Reading a Binder Surface on a Bacterial L7Ae-Type Domain, One Substitution at a Time

The target is a ribosomal protein eL8/eL30/eS12/Gadd45 domain-containing protein from Bacillota. The structures and binding changes described here are computed by models; none has been measured in a laboratory.

Target sequence: MSLDDIRQAKKKTVGTNQTLKALRQPSGRVVCVYVAKDAEPRVTEPVVQLASKLGVPIEWVDTMRQLGKACGIEVGAASACILAE

The starting binder is a minibinder of 94 residues.

Starting design: SKEELYEKALRFLRDAKRRWKEKGAKVRAGPKGEIELSVDTFFDILEGNVAHVQFEKGSAEVAKRFVRDAMKSADEETREDLRELLKLIDEMAQ

A model of the two together, with the target as the first chain:
Amino acid sequence: MSLDDIRQAKKKTVGTNQTLKALRQPSGRVVCVYVAKDAEPRVTEPVVQLASKLGVPIEWVDTMRQLGKACGIEVGAASACILAE
Amino acid sequence: SKEELYEKALRFLRDAKRRWKEKGAKVRAGPKGEIELSVDTFFDILEGNVAHVQFEKGSAEVAKRFVRDAMKSADEETREDLRELLKLIDEMAQ
């Protein structure tokens, strides 16, 4: 998946804790997780670990700024995810 | 130290988030307030950006703009919290 996919997604989370909450849902509705490479590892590592354990695809994004822009915010995003409709 | 300032900022964010959720605060982002965010999402975004100031000085200015945009629609109590956050971001960027 690409940054255009999360830009266009109708259901998504922005932020690491929201993404973690989505991954923990028994429904398994997370399609893909996005993680910024330049984010603080202490912030993103829980998302990376859980997504890997669950077999959810991780798309690595070069910068927080790029991910934030794709999510429609004018600030960086450390991680985000797309939810199934 | 910078680690101590970061931990202080994280503690402040957690405390402010709790207060804002309790009073049902609304958060608007963007230069015209065109984006509505939940309190949870707003603080989630801030936590990541505040952490990033440790690595990238330019992140402080981006984070402060995000905070100032939220101040435009905030009540006085919420605005006081946002002013303190601006101060903490500045301290981390020094």

In the modelled complex, helix 2 of the binder does most of the work. Near its beginning, binder D44 hydrogen-bonds around target T16, N17 and Q18, with binder E47 also reaching N17. Further along, binder I45 rests against target V14, I73 and V75, N49 meets G76, and H52 holds D38 and lies against M64. Binder A51 and F55 sit by target E40. Helix 1 offers E3 and Y6 to target R42, while helix 3 sets V62 and F66 against V75. This design is the first template: each trial changes the current template, and a change is carried forward only if it is predicted to improve binding.

1. What happens in helix 2 if a polar ring gives way to a purely hydrophobic one, H52F? The first trial brings a large predicted loss, so the template stays as it is. Binder H52 hydrogen-bonds to target D38, both to its side chain and to its backbone. F52 still lies against D38 and M64, but both hydrogen bonds are gone. Probably the phenylalanine fails because it cannot replace that polar pairing with an acidic residue.

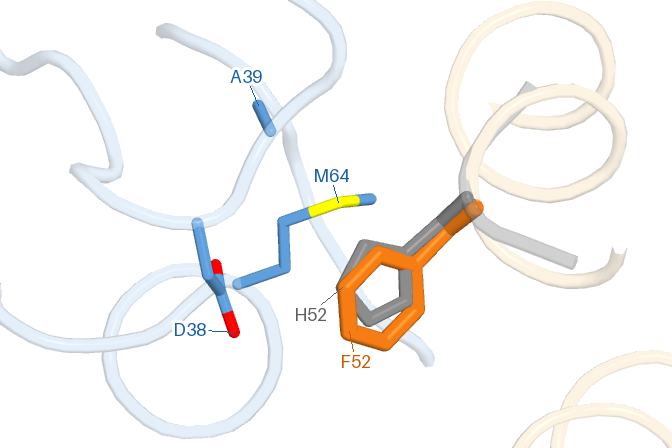
Close-up of H52F, with the old side chain in gray, the new one in orange and target residues D38, A39 and M64 in blue. The close-ups each come from a single predicted structure, whose polar contacts are dashed; the discussion ignores those that don't recur across predictions.

2. Can a branched aliphatic side chain stand in for an aromatic one in helix 3, as in F66I? This substitution is also predicted to bind far more weakly, and F66 is kept. In the template, the binder's F66 rests against target V75. The model gives no reliable placement for the I66 version, so its contacts cannot explain the loss. What can be said is that isoleucine lacks the broad, flat ring of phenylalanine.

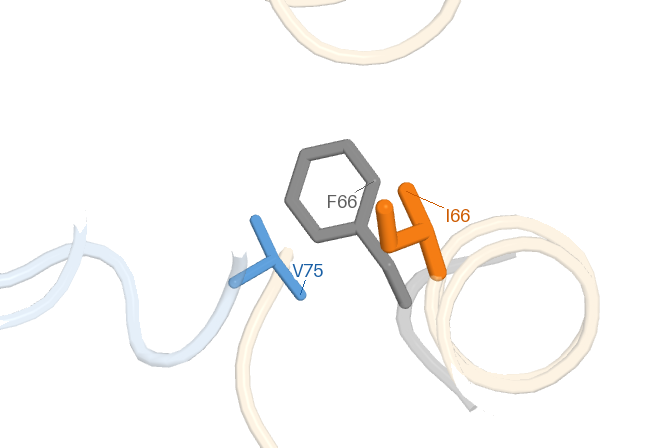
Close-up of F66I beside target residue V75.

3. Now consider the end of helix 2: what does trimming the side chain there, F55V, do? It yields a predicted gain, and V55 enters the template. The contacts do not say why. F55 lies against target E40, whereas V55 only grazes D38 and E40, and binder I45 loses its contact with V75. A better prediction with less visible contact is a result to hold loosely.

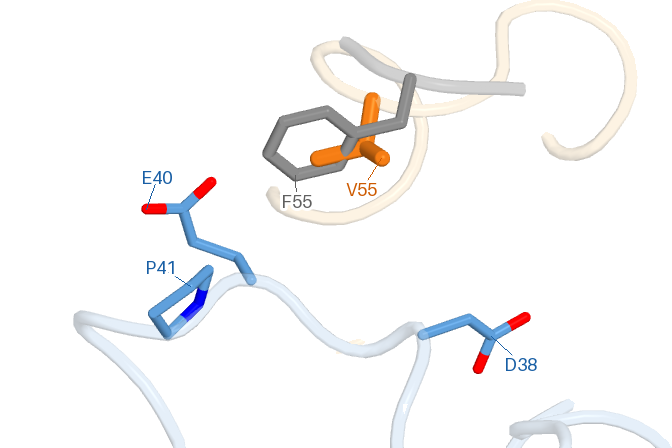
Close-up of F55V with target residues D38, E40 and P41.

4. Suppose the ring at position 66 stays but acquires a hydroxyl group, F66Y. How does that fare? It is predicted to bind more weakly, though the drop is not among the large ones, and the template is unchanged. Y66 still touches target V75, just as F66 does. The added polar group may sit poorly beside a hydrophobic valine.

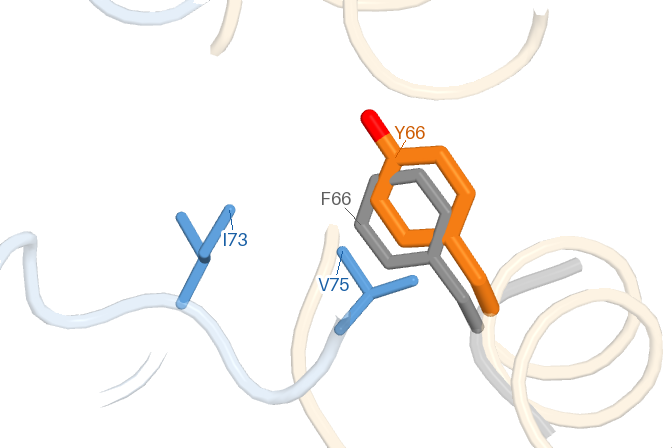
Close-up of F66Y with target residues I73 and V75.

5. What if two side chains shrink together, E3A in helix 1 and T41S in helix 2? The pair brings a large predicted loss and is set aside. A3 gives up the salt bridge from binder E3 to target R42, although neighboring binder E7 picks up one of its own. S41 keeps only a slight touch on target Q18, and binder D44 loses its hydrogen bond to N17. Losing the negative charge at position 3 may matter, but the trial cannot separate the two substitutions.

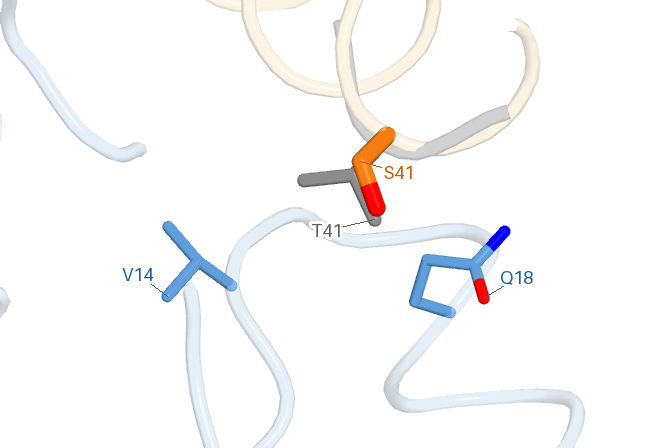
Close-up of T41S with target residues V14 and Q18.

6. Would leucines serve at two contact points, E3L in helix 1 and F66L in helix 3? Together they are predicted to bind far more weakly, so neither is carried forward. L3 merely brushes target R42, where E3 forms a salt bridge; L66 still rests against V75. An uncharged side chain cannot pair with arginine, which may be part of the cost, but the share owed to each leucine is unknown.

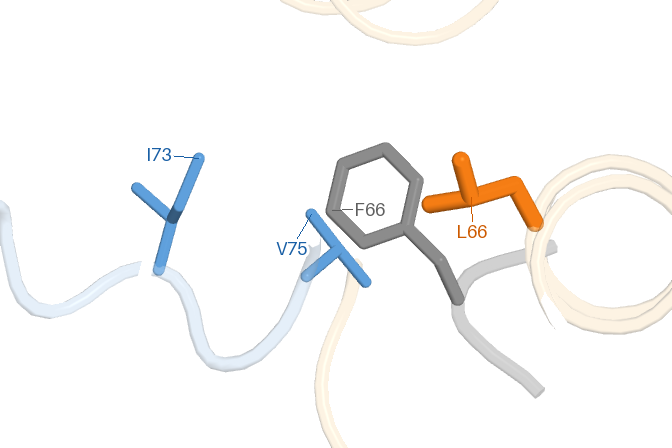
Close-up of F66L with target residues I73 and V75.

7. What follows if phenylalanine returns at position 55 while the next residue, in the loop after helix 2, reverses its charge: V55F with E56R? The pair gives a predicted gain and becomes the new template. F55 now lies against target E40 and R42. E56 had no steady contact, but R56 hydrogen-bonds to the backbone of D38 and lies along A39, E40 and P41. A positive side chain plausibly suits a patch containing acidic D38 and E40, though this trial alone does not divide the credit.

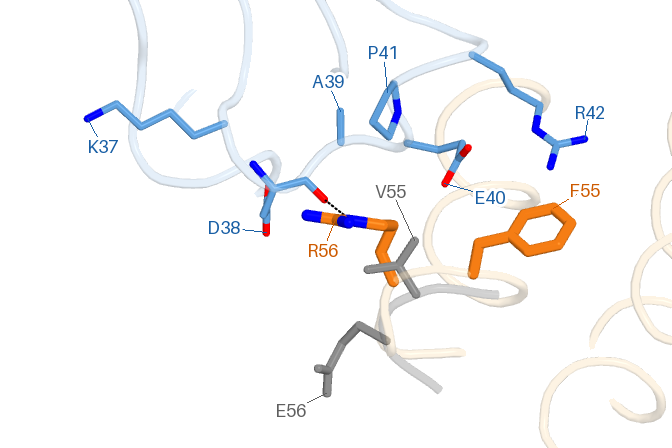
Close-up of V55F and E56R with target residues K37, D38, A39, E40, P41 and R42.

8. Back in the middle of helix 2, how does an acidic side chain do in place of an amide, N49E? This is a large predicted loss, and N49 remains. The binder's N49 hydrogen-bonds to the backbone of target G76; E49 loses that bond and only skims M64, V75 and G76. Elsewhere, E3 loses its salt bridge with R42, and H52 its bond to the D38 backbone. The longer, charged side chain probably fits this spot less well.

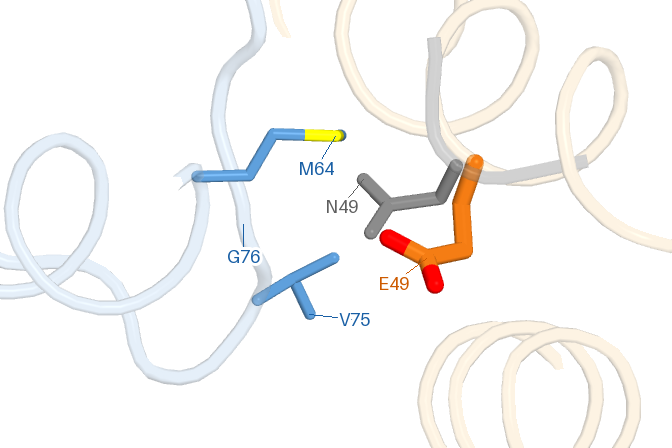
Close-up of N49E with target residues M64, V75 and G76.

9. And if the same position receives a ring that can still hydrogen-bond, N49H? Again the substitution is predicted to bind far more weakly, leaving the template alone. H49 does keep the hydrogen bond to the G76 backbone and adds contact with target V75. Yet binder H52 loses every listed contact with D38. The bulk of the new ring may disturb the fit nearby, so saving one bond is not enough.

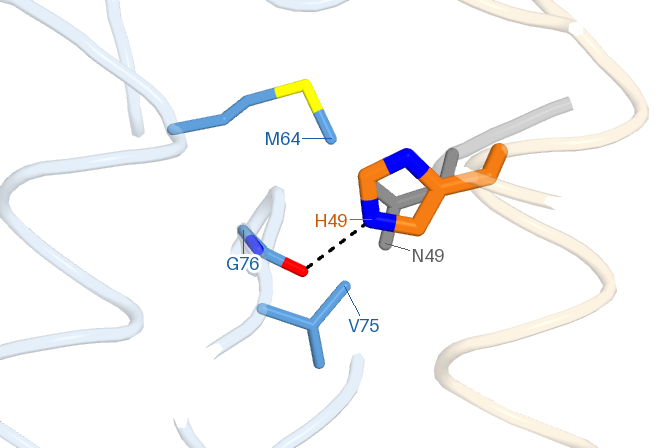
Close-up of N49H with target residues M64, V75 and G76.

10. How much rides on the arginine in the loop? R56N tests it alone, and the answer is a large predicted loss; R56 stays. N56 has no steady contact with the target, so the hydrogen bond to the D38 backbone and the contacts with A39, E40 and P41 all vanish. Binder F55 also comes away from R42. Asparagine is shorter and uncharged, which likely explains why it cannot do arginine's job here.

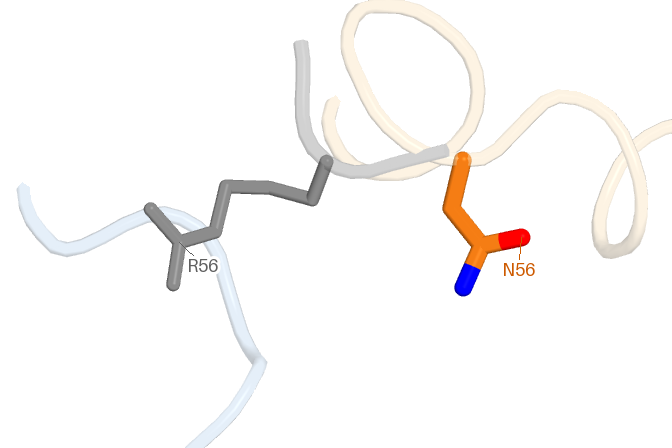
Close-up of R56N, with the old binder laid onto the new pose and no target residue close enough to be drawn.

11. What about making one helix 2 position greasier and another more polar, T41L with F55N? The combination is predicted to bind far more weakly and goes no further. L41 gains contact with target V14, and N55 hydrogen-bonds to E40, but F55's contact with R42 is lost. So are R56's bond to the D38 backbone and D44's bond to N17. Replacing an aromatic ring with a small polar group may hurt, but the two substitutions are not separated.

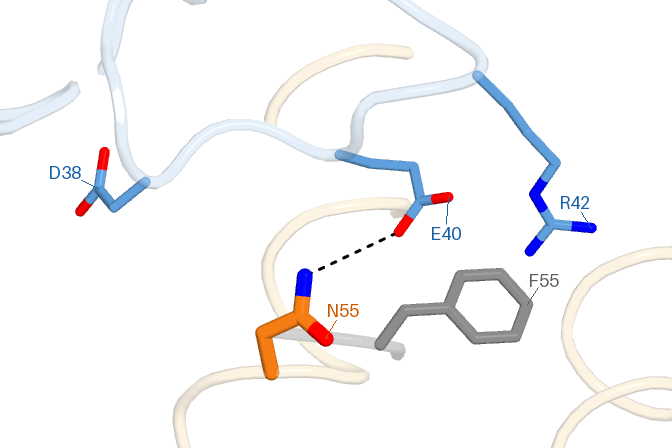
Close-up of F55N with target residues D38, E40 and R42.

12. Does helix 2 need its glutamate at position 47, or will E47A do? Here the prediction is essentially level, and the template keeps E47. The alanine cannot make E47's hydrogen bond to target N17, and binder D44 loses its own bond to N17 as well. Binder D40 gains a salt bridge with target K21, which may offset part of that.

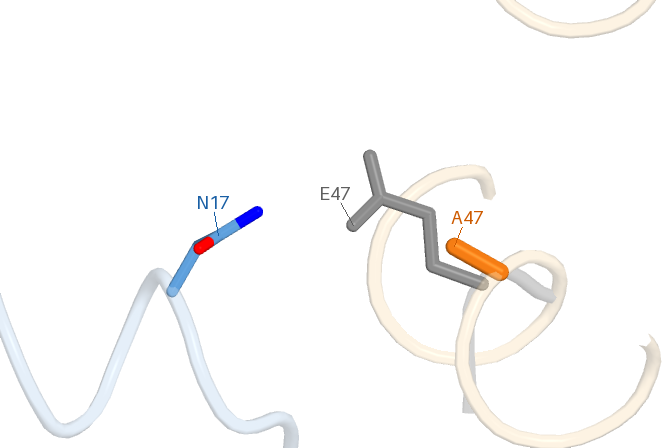
Close-up of E47A with target residue N17.

13. What do a large ring in helix 1 and an amide at the end of helix 2 do together, E3W with F55Q? They bring a large predicted loss, and both are dropped. W3 hardly meets target R42, Q55 keeps contact with E40 but not R42, and binder Y6 also loses R42. Trading a negative charge for a neutral ring plausibly weakens the hold on arginine, although the blame cannot be assigned to either substitution.

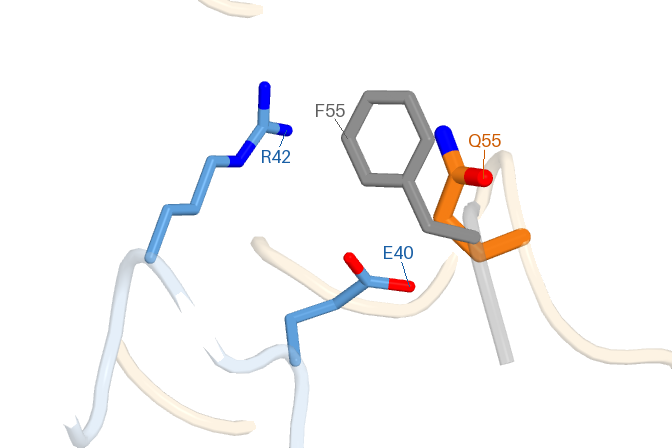
Close-up of F55Q with target residues E40 and R42.

14. Can helix 3 accept a polar side chain where it meets target V75, as in V62Q? The predicted binding hardly moves, and V62 is retained. Q62 still rests against V75, and no other listed contact changes. Glutamine is longer than valine, and its carbon chain may supply enough contact to make up for its polar end.

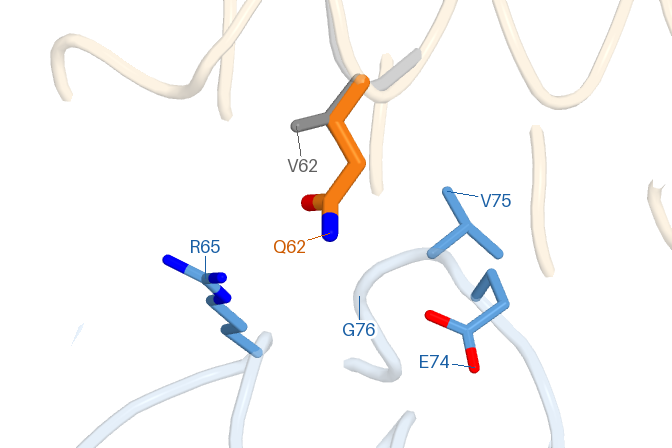
Close-up of V62Q with target residues R65, E74, V75 and G76.

15. Is any hydrophobic residue good enough beside an arginine? Y6I asks this in helix 1, and the result is a large predicted loss; Y6 stays. I6 has no steady contact with the target, whereas Y6 lies against R42. Binder F55 also leaves R42, and R56 loses D38 and A39. An aromatic ring can interact favorably with a positive charge in a way isoleucine cannot, which is a likely reason.

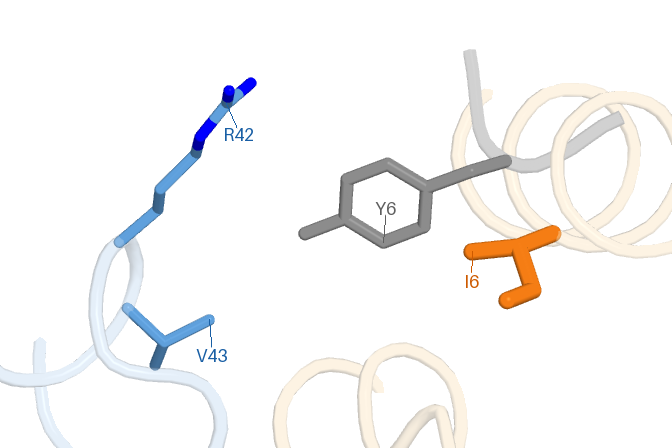
Close-up of Y6I with target residues R42 and V43.

16. What if the aspartate near the beginning of helix 2 becomes a small, neutral alcohol, D44S? It is predicted to bind far more weakly, so D44 remains. The template's D44 touches target G15, N17 and Q18 and hydrogen-bonds to the backbone of N17 and Q18 and to the N17 side chain. The serine version has no dependable modelled placement, so what replaces those contacts is unclear. Serine is shorter and lacks the charge, which may leave it unable to hold this loop.

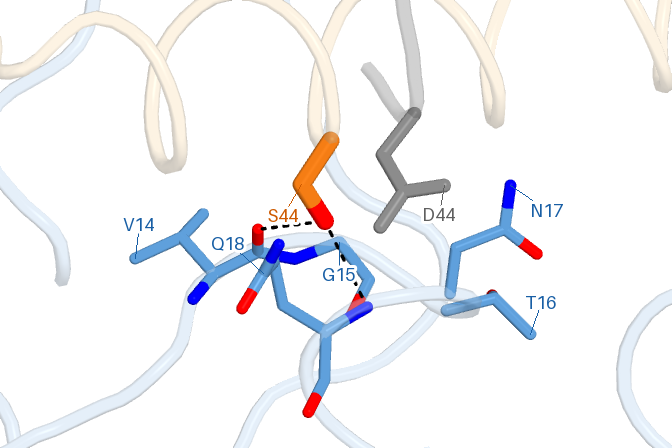
Close-up of D44S with target residues V14, G15, T16, N17 and Q18.

17. Finally, how do a polar swap in strand 2 and a proline in helix 2 behave together, I35T with F55P? The pair is predicted to bind far more weakly, and the template stands. T35 grazes target G72 much as I35 does, but P55 loses E40 and R42, while R56 keeps only its contact with P41. Proline is poorly suited to most helix positions, so it is the likelier culprit, though the trial does not prove it.

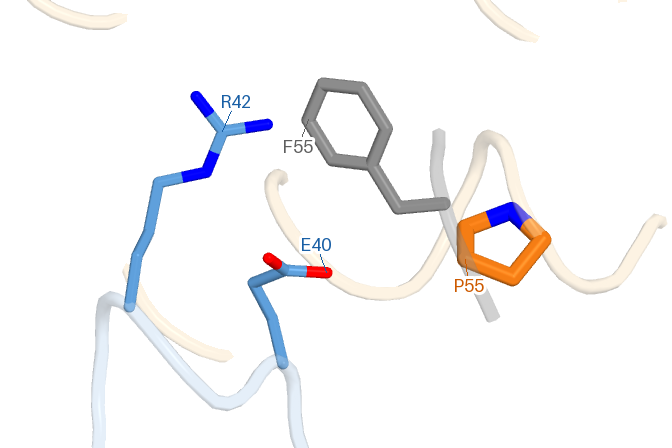
Close-up of F55P with target residues E40 and R42.

The overall best is the template from trial 7. Because phenylalanine is back at position 55, it differs from the starting design by E56R alone, and it carries a large predicted gain over that start.

Final design: SKEELYEKALRFLRDAKRRWKEKGAKVRAGPKGEIELSVDTFFDILEGNVAHVQFRKGSAEVAKRFVRDAMKSADEETREDLRELLKLIDEMAQ

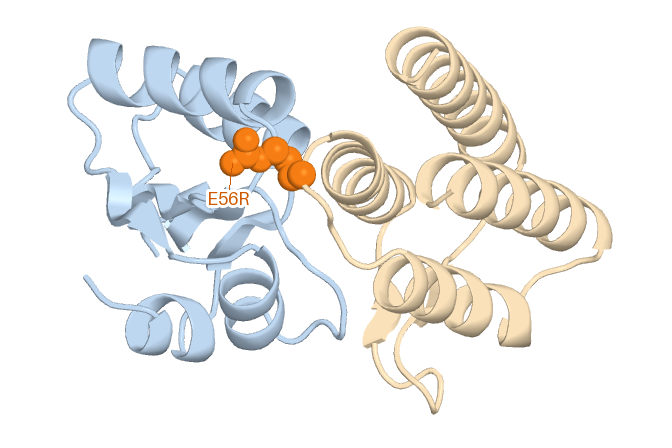
The whole final complex, with the target in pale blue, the binder in pale orange and the side chain that differs from the start as orange spheres.

What does this target want from a binder? The predictions favor a helix 2 that presents specific polar groups. At 44, an aspartate suits the target's T16 to Q18 stretch; at 49, an asparagine suits G76, while glutamate and histidine both fare badly; at 52, a histidine that can hydrogen-bond to D38 is preferred to phenylalanine. Just beyond the helix, position 56 wants a long, positive arginine beside D38 and E40, not glutamate or asparagine.

Around target R42, the predictions favor an aromatic residue at 6. A negative charge at 3 looks useful, but its replacements were only tried in pairs. Position 55 depends on context: valine is predicted to beat phenylalanine beside E56, while asparagine, glutamine and proline beside R56 appear only in losing pairs. Against V75, position 66 favors plain phenylalanine over isoleucine or tyrosine, with leucine untested alone. Positions 47 and 62 look more forgiving, at least toward alanine and glutamine respectively.

The main things to avoid are removing polar groups that hold D38 or the T16 to Q18 stretch, adding bulk or charge at 49, and assuming that a surviving contact means surviving affinity: F66Y and N49H both keep their main contact and are still predicted to bind more weakly.